# Side-chain replacements in a nanobody against a Marinobacter Fur family regulator

The starting design is a 116-residue nanobody (VHH) with no reliably defined position on its target, a Fur family transcriptional regulator from Marinobacter. All structures and binding outcomes here are computed predictions, and none has been measured experimentally.

The target sequence, possibly a single domain of the protein, is: MDKLTANQRRVLEVLQQADAPLGAYAILKETGFRGATQVYRALDRLGDLGFVRKLESLNSFIACSDRGKASPAAFLICDQCGWIREFVDAREIAELQASLGQSDFQVVRAVVELHGICSSCAGRKTHAEKVSTSNRSRQV

The starting binder is: EVKLVESGGGLVQPGGSLRLSCAASGSGSSFNVMGWYRQTPGKQRDLVADITSKGNTNYGDSVKGRFTISRDNTKNTVYLQMNSLKPEDTAVYYCYGRKPLGGEYWGQGTQVTVSS

This is the structural model for those sequences.
Amino acid sequence: MDKLTANQRRVLEVLQQADAPLGAYAILKETGFRGATQVYRALDRLGDLGFVRKLESLNSFIACSDRGKASPAAFLICDQCGWIREFVDAREIAELQASLGQSDFQVVRAVVELHGICSSCAGRKTHAEKVSTSNRSRQV
Amino acid sequence: EVKLVESGGGLVQPGGSLRLSCAASGSGSSFNVMGWYRQTPGKQRDLVADITSKGNTNYGDSVKGRFTISRDNTKNTVYLQMNSLKPEDTAVYYCYGRKPLGGEYWGQGTQVTVSS
């Protein structure tokens, strides 16, 4: 924190206060920076330092709770409600990386984003299911 | 800063109808779940209905078939159409919203009274 520039600190604060992932333009709006280049430069440095991660499937950014960890970020994303949880047990990812280190390939970055349905949503009727149930129409 | 503002509560006769609205205000107010809970004195808040941003719904057993939840994502607003109201539906109705990273938000509540 003390080694961050004012712009980097402002971007980090915006992400730490957010309760959703933010894309670069949302961050630009919240910081009031003149241009997106300042946002991307801050995000790049904050990423290198382990303060933020990009959710590639959502093209957005979150603040990390575990600063400076080198282990890969793994995330669970509910496609029905958008709930996001960091996957705290990434042992399988670490095992994959170790296995590849015994070959001619050196892993420098891994991204794991799992899309699915959370337990809350598993009990909900989807809009399509609600319409289909009311119709009782079956297609092949 | 995100706020939930309810409207549409009031007094209605048994068998009547009411429509509740709840608008979310504030920048970035994209809720992954919005809905309604109700509370009678001396009891915990009970789920009435909720709806995800993709339209998936859940209803409390006592309101299935009588109440319909809907939402307008462009207005960040959730609606509860309450038909065939019964005296047992008398309660304070609270708007509820949940954000993707777990933040929970509650409205101040609106009174619904079903009485002849």

Residues are numbered sequentially along each chain, not by an antibody scheme. Each step alters the baseline, the best design so far, and is compared with it.

## 1. Position 101

The binder receives tyrosine in place of Leu101, a CDR3 residue with no assignable contacts. The variant shows reduced predicted binding. Its position is also uncertain, so contacts offer no explanation, and the baseline stands.

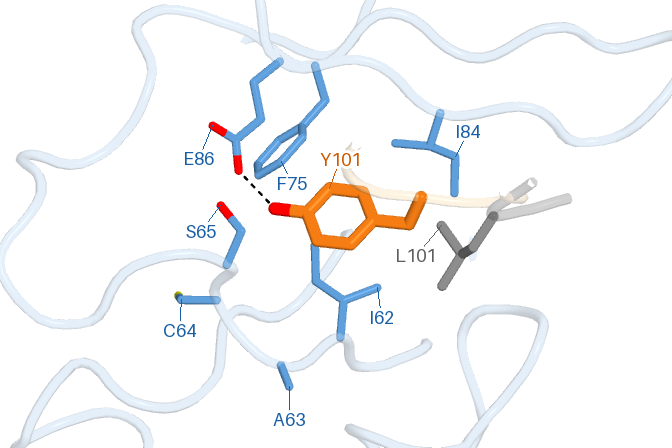
Tyrosine in place of Leu101 near target Ile62, Phe75 and Ile84, with the old side chain gray, the new one orange and target residues blue. These views use one predicted model apiece and draw its polar contacts as dashes; the text counts only contacts that most of the models share.

## 2. Positions 98 and 100

Leucine goes in place of Arg98 and asparagine in place of Pro100, CDR3 residues without established partners. With both introduced, the predicted verdict is impairment. No dependable pose emerges, neither replacement can be singled out, and both are dropped.

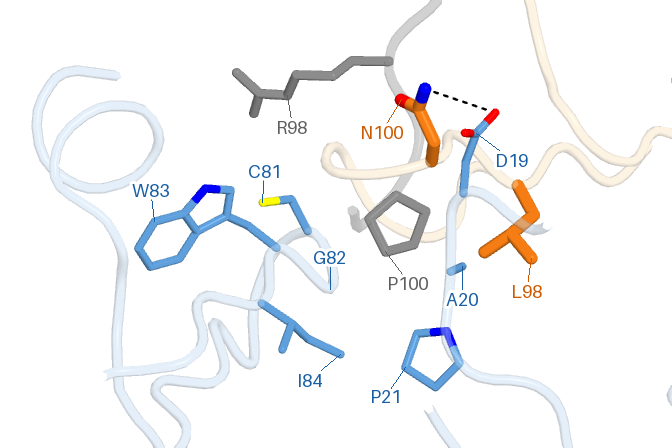
Leucine in place of Arg98 and asparagine in place of Pro100, with target Asp19, Trp83 and Ile84.

## 3. Position 98

Lysine is tried in place of Arg98, whose partners remain undefined. In this binder, the replacement leaves modelled binding about the same. The positive charge is preserved and the pose is still unresolved, so the baseline keeps arginine.

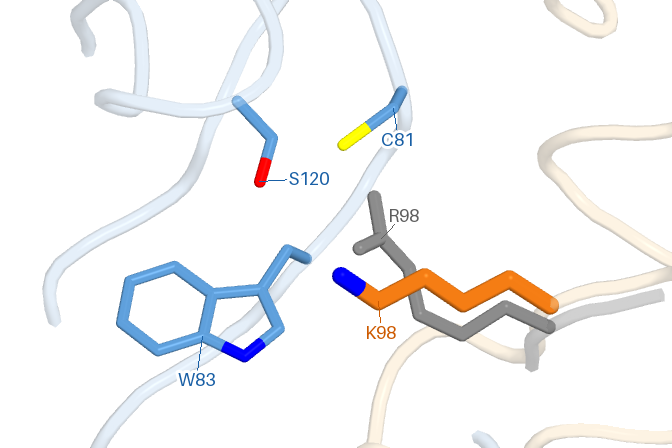
Lysine in place of Arg98, with target Cys81, Trp83 and Ser120.

## 4. Positions 32 and 50

This step puts methionine in place of Asn32 in CDR1 and tyrosine in place of Asp50 in CDR2, neither of which has known contacts. The variant shows weaker predicted binding and is discarded. Without a trustworthy pose, the cause is unclear.

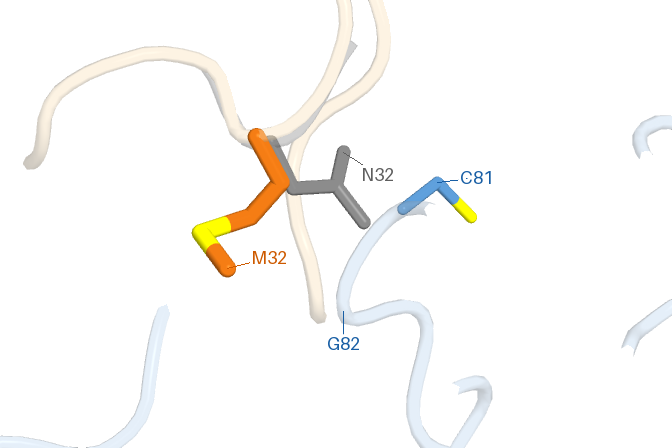
Methionine in place of Asn32 near target Cys81 and Gly82, with the old binder laid onto the new pose.

## 5. Position 56

Lysine goes in place of Asn56, a CDR2 residue with no settled contacts. The computed verdict is essentially no change. The lysine only grazes target Gln80 and Arg124, probably too lightly to matter, and is not retained.

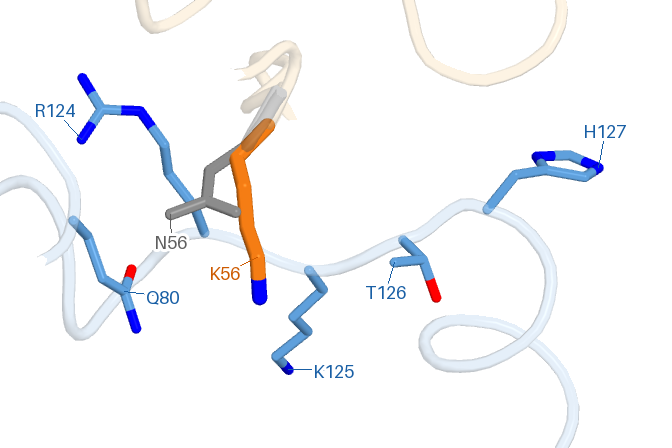
Lysine in place of Asn56, with target Gln80, Arg124 and Lys125.

## 6. Position 52

Serine is introduced in place of Thr52 in CDR2, again without defined partners. Removing this methyl group does not appreciably alter predicted binding. The placement stays uncertain, and threonine remains.

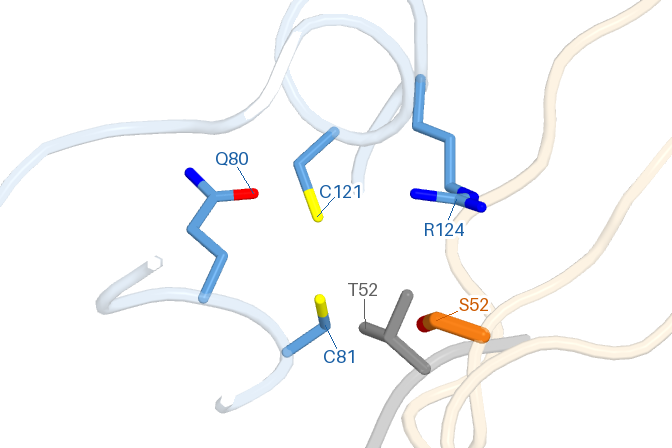
Serine in place of Thr52, with target Gln80, Cys81 and Arg124.

## 7. Position 100

The binder takes leucine in place of Pro100, which has no assigned contacts. The variant shows roughly unchanged predicted binding. The leucine rests against target Asp19, Ala20, Pro21 and Ile84, and forms a backbone hydrogen bond with that isoleucine. These contacts bring no evident advantage, and the baseline keeps proline.

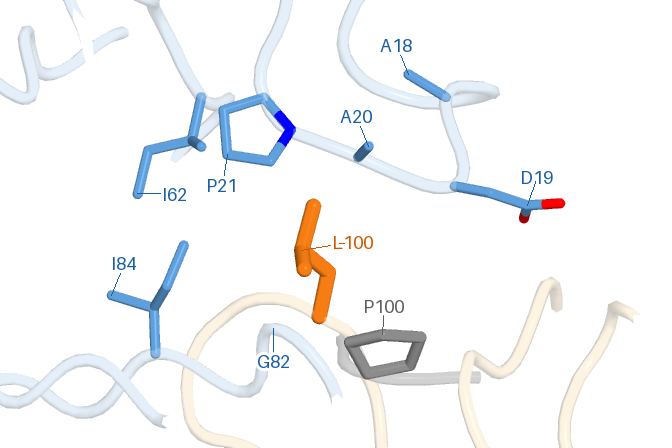
Leucine in place of Pro100, with target Asp19, Ala20, Pro21 and Ile84.

## 8. Positions 32 and 57

Isoleucine goes in place of Asn32 in CDR1 and aspartate in place of Thr57 in CDR2. Neither original residue has a reliable partner. The predicted verdict is a large improvement, and the variant becomes the baseline.

Ile32 packs against target Cys81, Gly82 and Trp83. Asp57 forms a salt bridge with target Lys130 and a backbone hydrogen bond with target Lys125. A hydrophobic contact and a complementary charge plausibly anchor the binder together, although their separate contributions are unknown.

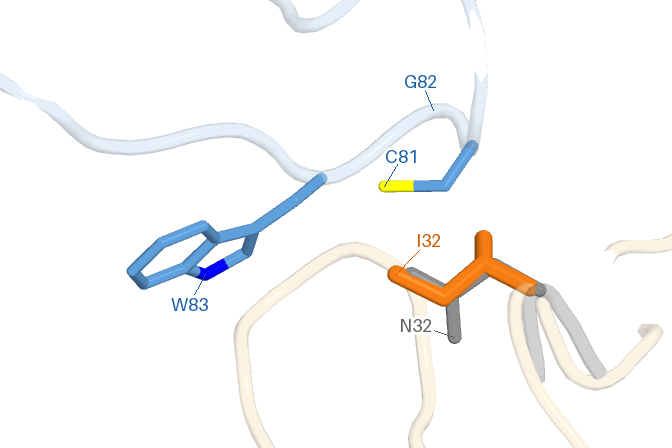
Isoleucine in place of Asn32, with target Cys81, Gly82 and Trp83.

## 9. Position 50

Asparagine is tried in place of Asp50, which forms a salt bridge with target Arg124. In this binder, the replacement sharply reduces predicted binding and is rejected.

Asn50 merely brushes target Ser120, and the pose shifts. Binder Asn58 and Arg98 gain contacts, but Thr52, Lys54 and Gly55 lose theirs with target Arg124, Asp79 and Lys130, respectively. Since asparagine is nearly the size of aspartate, the missing charge is the likely cause.

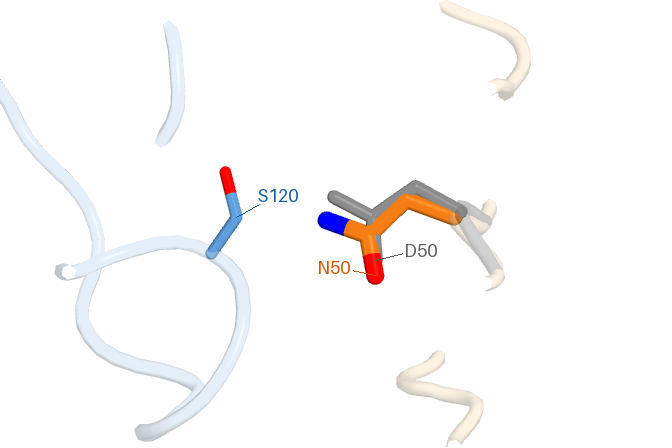
Asparagine in place of Asp50 near target Ser120, with the old binder laid onto the new pose.

## 10. Positions 56 and 102

Tyrosine goes in place of Asn56 and leucine in place of Gly102 in CDR3. The asparagine lies against target Arg124, Lys125 and Thr126 and hydrogen-bonds to the backbone of target His127, while the glycine skims target Trp83. The variant shows reduced modelled binding, so the baseline stands.

Tyr56 extends the packing to target Gln80 but lacks the hydrogen bond, and Leu102 finds no stable partner. Binder Thr52 and Lys54 gain contacts, while Gly55 loses its bond to target Lys130. The lost hydrogen bonds may outweigh the added packing, but either replacement could be responsible.

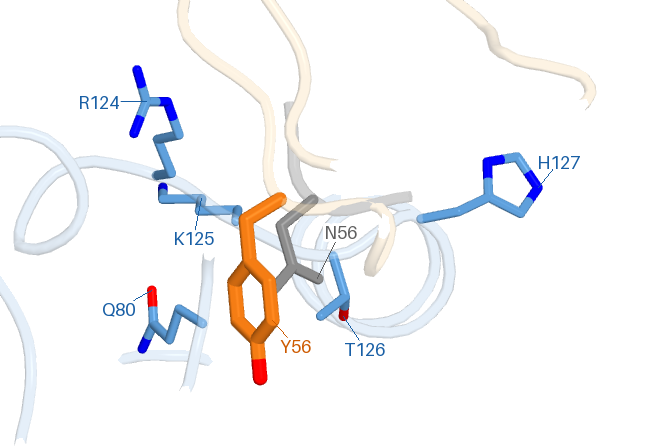
Tyrosine in place of Asn56, with target Gln80 and Arg124 through His127.

## 11. Position 98

Lysine is again tried in place of Arg98, which now sits close to the like charge of target Arg124. The predicted verdict is improvement, and lysine enters the baseline.

Lys98 packs against target Trp83, and the close approach of like charges disappears. Relief of repulsion probably contributes. The same replacement is neutral in step 3, which suggests that its value depends on an established pose.

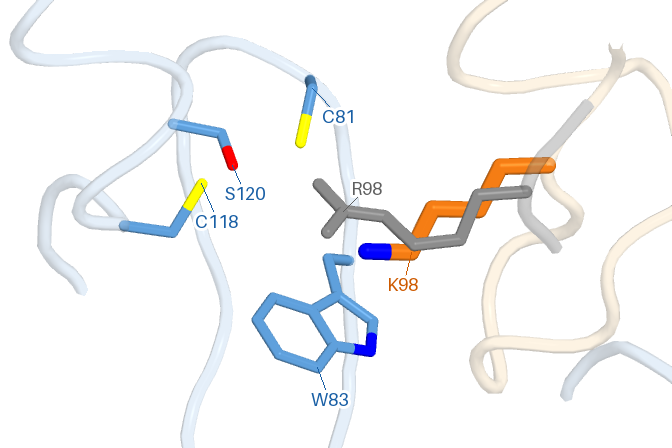
Lysine in place of Arg98, with target Cys81, Trp83 and Ser120.

## 12. Position 100

Tryptophan goes in place of Pro100, which touches target Ala20 and makes a backbone hydrogen bond with target Ile84. This replacement greatly reduces predicted binding and is discarded.

Trp100 keeps that bond, adds one to the backbone of target Ala18, and covers target Asp19, Ala20, Pro21, Ile62 and Ile84. However, the pose shifts. Although CDR3 gains further hydrogen bonds, binder Ser29, Ile32 and Lys54 lose contacts with target Asp19, Gly82 and Asp79, respectively. The large ring apparently fits at the expense of the other loops.

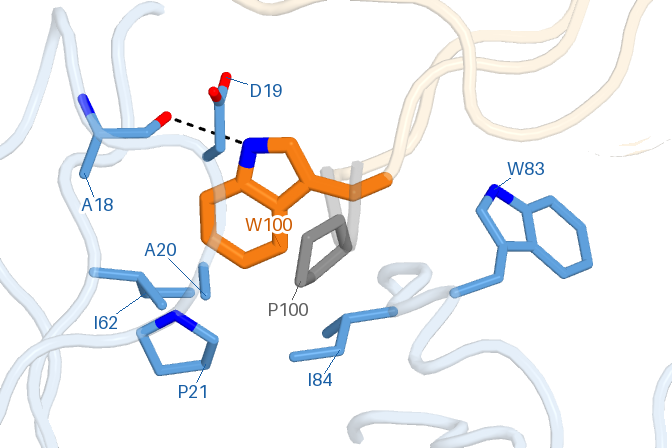
Tryptophan in place of Pro100, with target Ala18 through Pro21, Ile62 and Ile84.

## 13. Positions 98 and 100

Glutamate goes in place of Lys98, which rests on target Trp83, and tyrosine in place of Pro100, which contacts target Ala20 and Ile84. The variant shows much weaker predicted binding, and neither replacement is kept.

Glu98 gains a hydrogen bond to target Trp83 and a salt bridge with target Arg85, while Tyr100 covers the same patch as the tryptophan. Binder Ser30 meets target Asp19, but Ser29 and Lys99 lose contacts there, and Ile32 leaves target Gly82. The resemblance to step 12 points to aromatic bulk, though the charge reversal may also contribute.

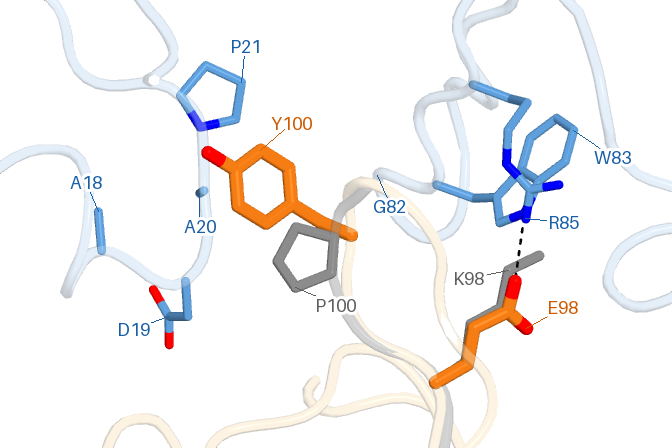
Glutamate in place of Lys98 and tyrosine in place of Pro100 near target Asp19, Trp83 and Arg85, with the old binder laid onto the new pose.

## 14. Positions 29, 32 and 98

The binder receives tyrosine in place of Ser29 in CDR1, leucine in place of Ile32 and phenylalanine in place of Lys98. The serine hydrogen-bonds to target Asp19, the isoleucine packs against target Cys81 through Trp83, and the lysine also meets that tryptophan. The computed verdict is severe impairment, and the baseline stands.

The variant has no dependable pose. Reshaping several contact residues at once may spoil the fit, but no single replacement can be blamed.

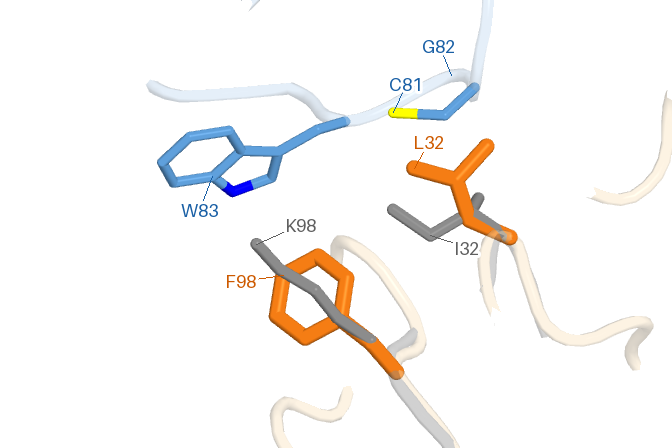
Leucine in place of Ile32 and phenylalanine in place of Lys98 near target Cys81, Gly82 and Trp83, with the variant laid onto the earlier design's pose.

## 15. Positions 53, 103 and 105

Leucine goes in place of Ser53 in CDR2, with arginine in place of Gly103 and tryptophan in place of Tyr105 in CDR3. Only the tyrosine touches the target, lightly, at Asp19. Together, the replacements boost predicted binding, and all enter the baseline.

Arg103 forms a salt bridge with target Asp19 and Trp105 packs against it, while Leu53 has no persistent contact. Binder Ser29 loses its hydrogen bond to that aspartate and Lys99 its salt bridge. The new partners may suit the aspartate better, although none is tested alone.

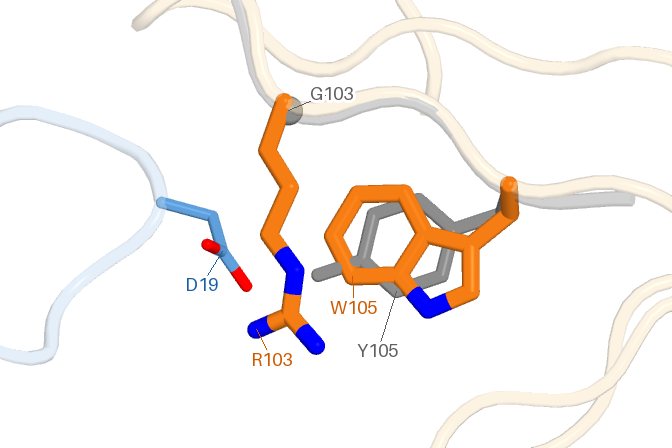
Arginine in place of Gly103 and tryptophan in place of Tyr105, with target Asp19.

## 16. Positions 33 and 55

Leucine goes in place of Val33 in CDR1, which packs against target Arg124. Valine goes in place of Gly55 in CDR2, whose backbone hydrogen-bonds to target Lys130. The variant shows reduced predicted binding and is dropped.

Leu33 only grazes the arginine, Val55 has no lasting contact, and binder Asp57 loses its backbone bond to target Lys125. Valine may resist a backbone shape that glycine allows, but the leucine could equally disturb the fit.

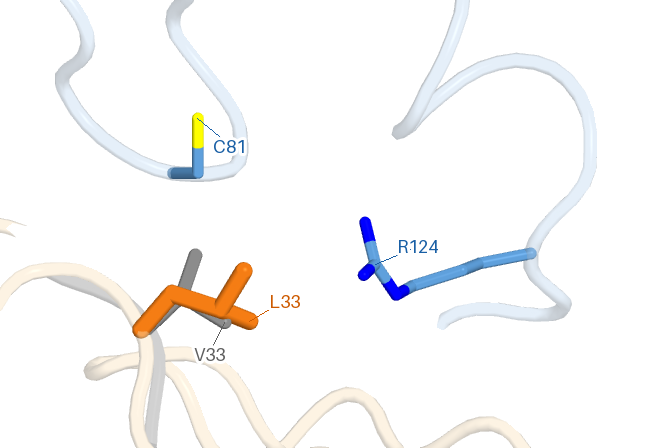
Leucine in place of Val33, with target Cys81 and Arg124.

## 17. Position 99

Histidine is tried in place of Lys99, a CDR3 residue lying against target Asp19. The predicted verdict is impairment, so lysine stays.

His99 keeps the packing and adds a hydrogen bond to the aspartate, but binder Trp105 loses its contact there. That loss, perhaps with the removal of a nearby positive charge, seems to outweigh the new bond.

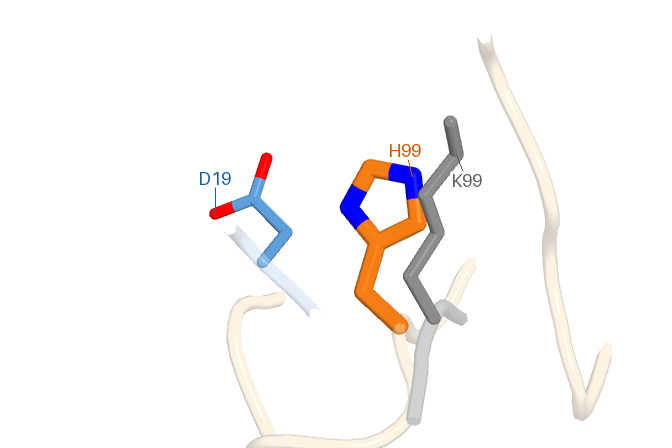
Histidine in place of Lys99, with target Asp19.

## 18. Position 52

Glutamine goes in place of Thr52, which packs against target Cys81 and Arg124. In this binder, the replacement reduces modelled binding and is not retained.

Gln52 touches the same residues, but binder Asp57 loses its backbone bond to target Lys125. The longer side chain may displace CDR2 slightly, whereas the smaller serine is tolerated in the less defined setting of step 6.

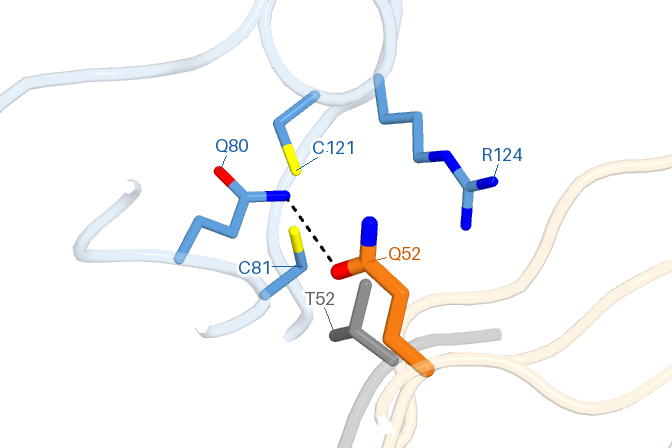
Glutamine in place of Thr52, with target Gln80, Cys81 and Arg124.

## The final design and what the target favors

The best design is the baseline from step 15, carrying Ile32, Leu53, Asp57, Lys98, Arg103 and Trp105. It has a confidently modelled interface and is predicted to bind far better than the start.

Its sequence is: EVKLVESGGGLVQPGGSLRLSCAASGSGSSFIVMGWYRQTPGKQRDLVADITLKGNDNYGDSVKGRFTISRDNTKNTVYLQMNSLKPEDTAVYYCYGKKPLGREWWGQGTQVTVSS

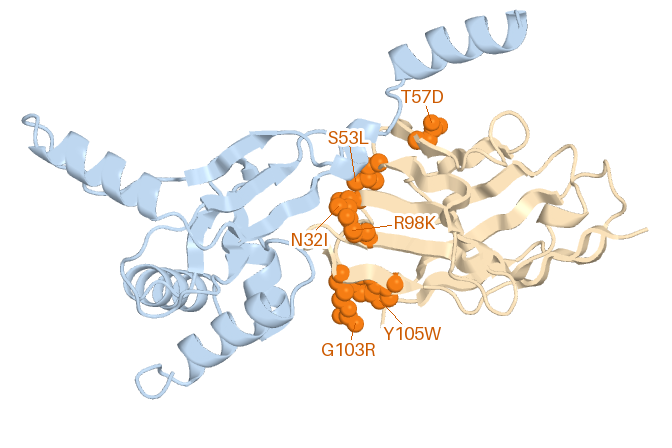
The final complex, with the target pale blue, the binder pale orange and side chains that differ from the start shown as orange spheres.

Along the basic stretch from target Arg124 to Lys130, the predictions favor acidic partners: binder Asp50 for the arginine, which has the clearest individual support, and Asp57 for the lysine. Compact binder residues Val33, Thr52, Gly55 and Asn56 complete this contact, and Lys54 bonds to the backbone of target Asp79.

At target Cys81 through Trp83, the models favor a branched hydrophobic residue, binder Ile32, with lysine rather than arginine at binder position 98. Binder Pro100 bonds to the backbone of target Ile84, while Leu101 covers the largely nonpolar patch of target Ala20, Pro21, Ile62 and Ile84. Target Asp19 is best served by positive charge and packing from binder Lys99, Arg103 and Trp105.

The predictions argue against neutralizing binder Asp50, placing a large aromatic ring at position 100, or enlarging the CDR2 residues that face the target. Extra contacts at one position tend not to help when they cost neighboring loops their hydrogen bonds and packing.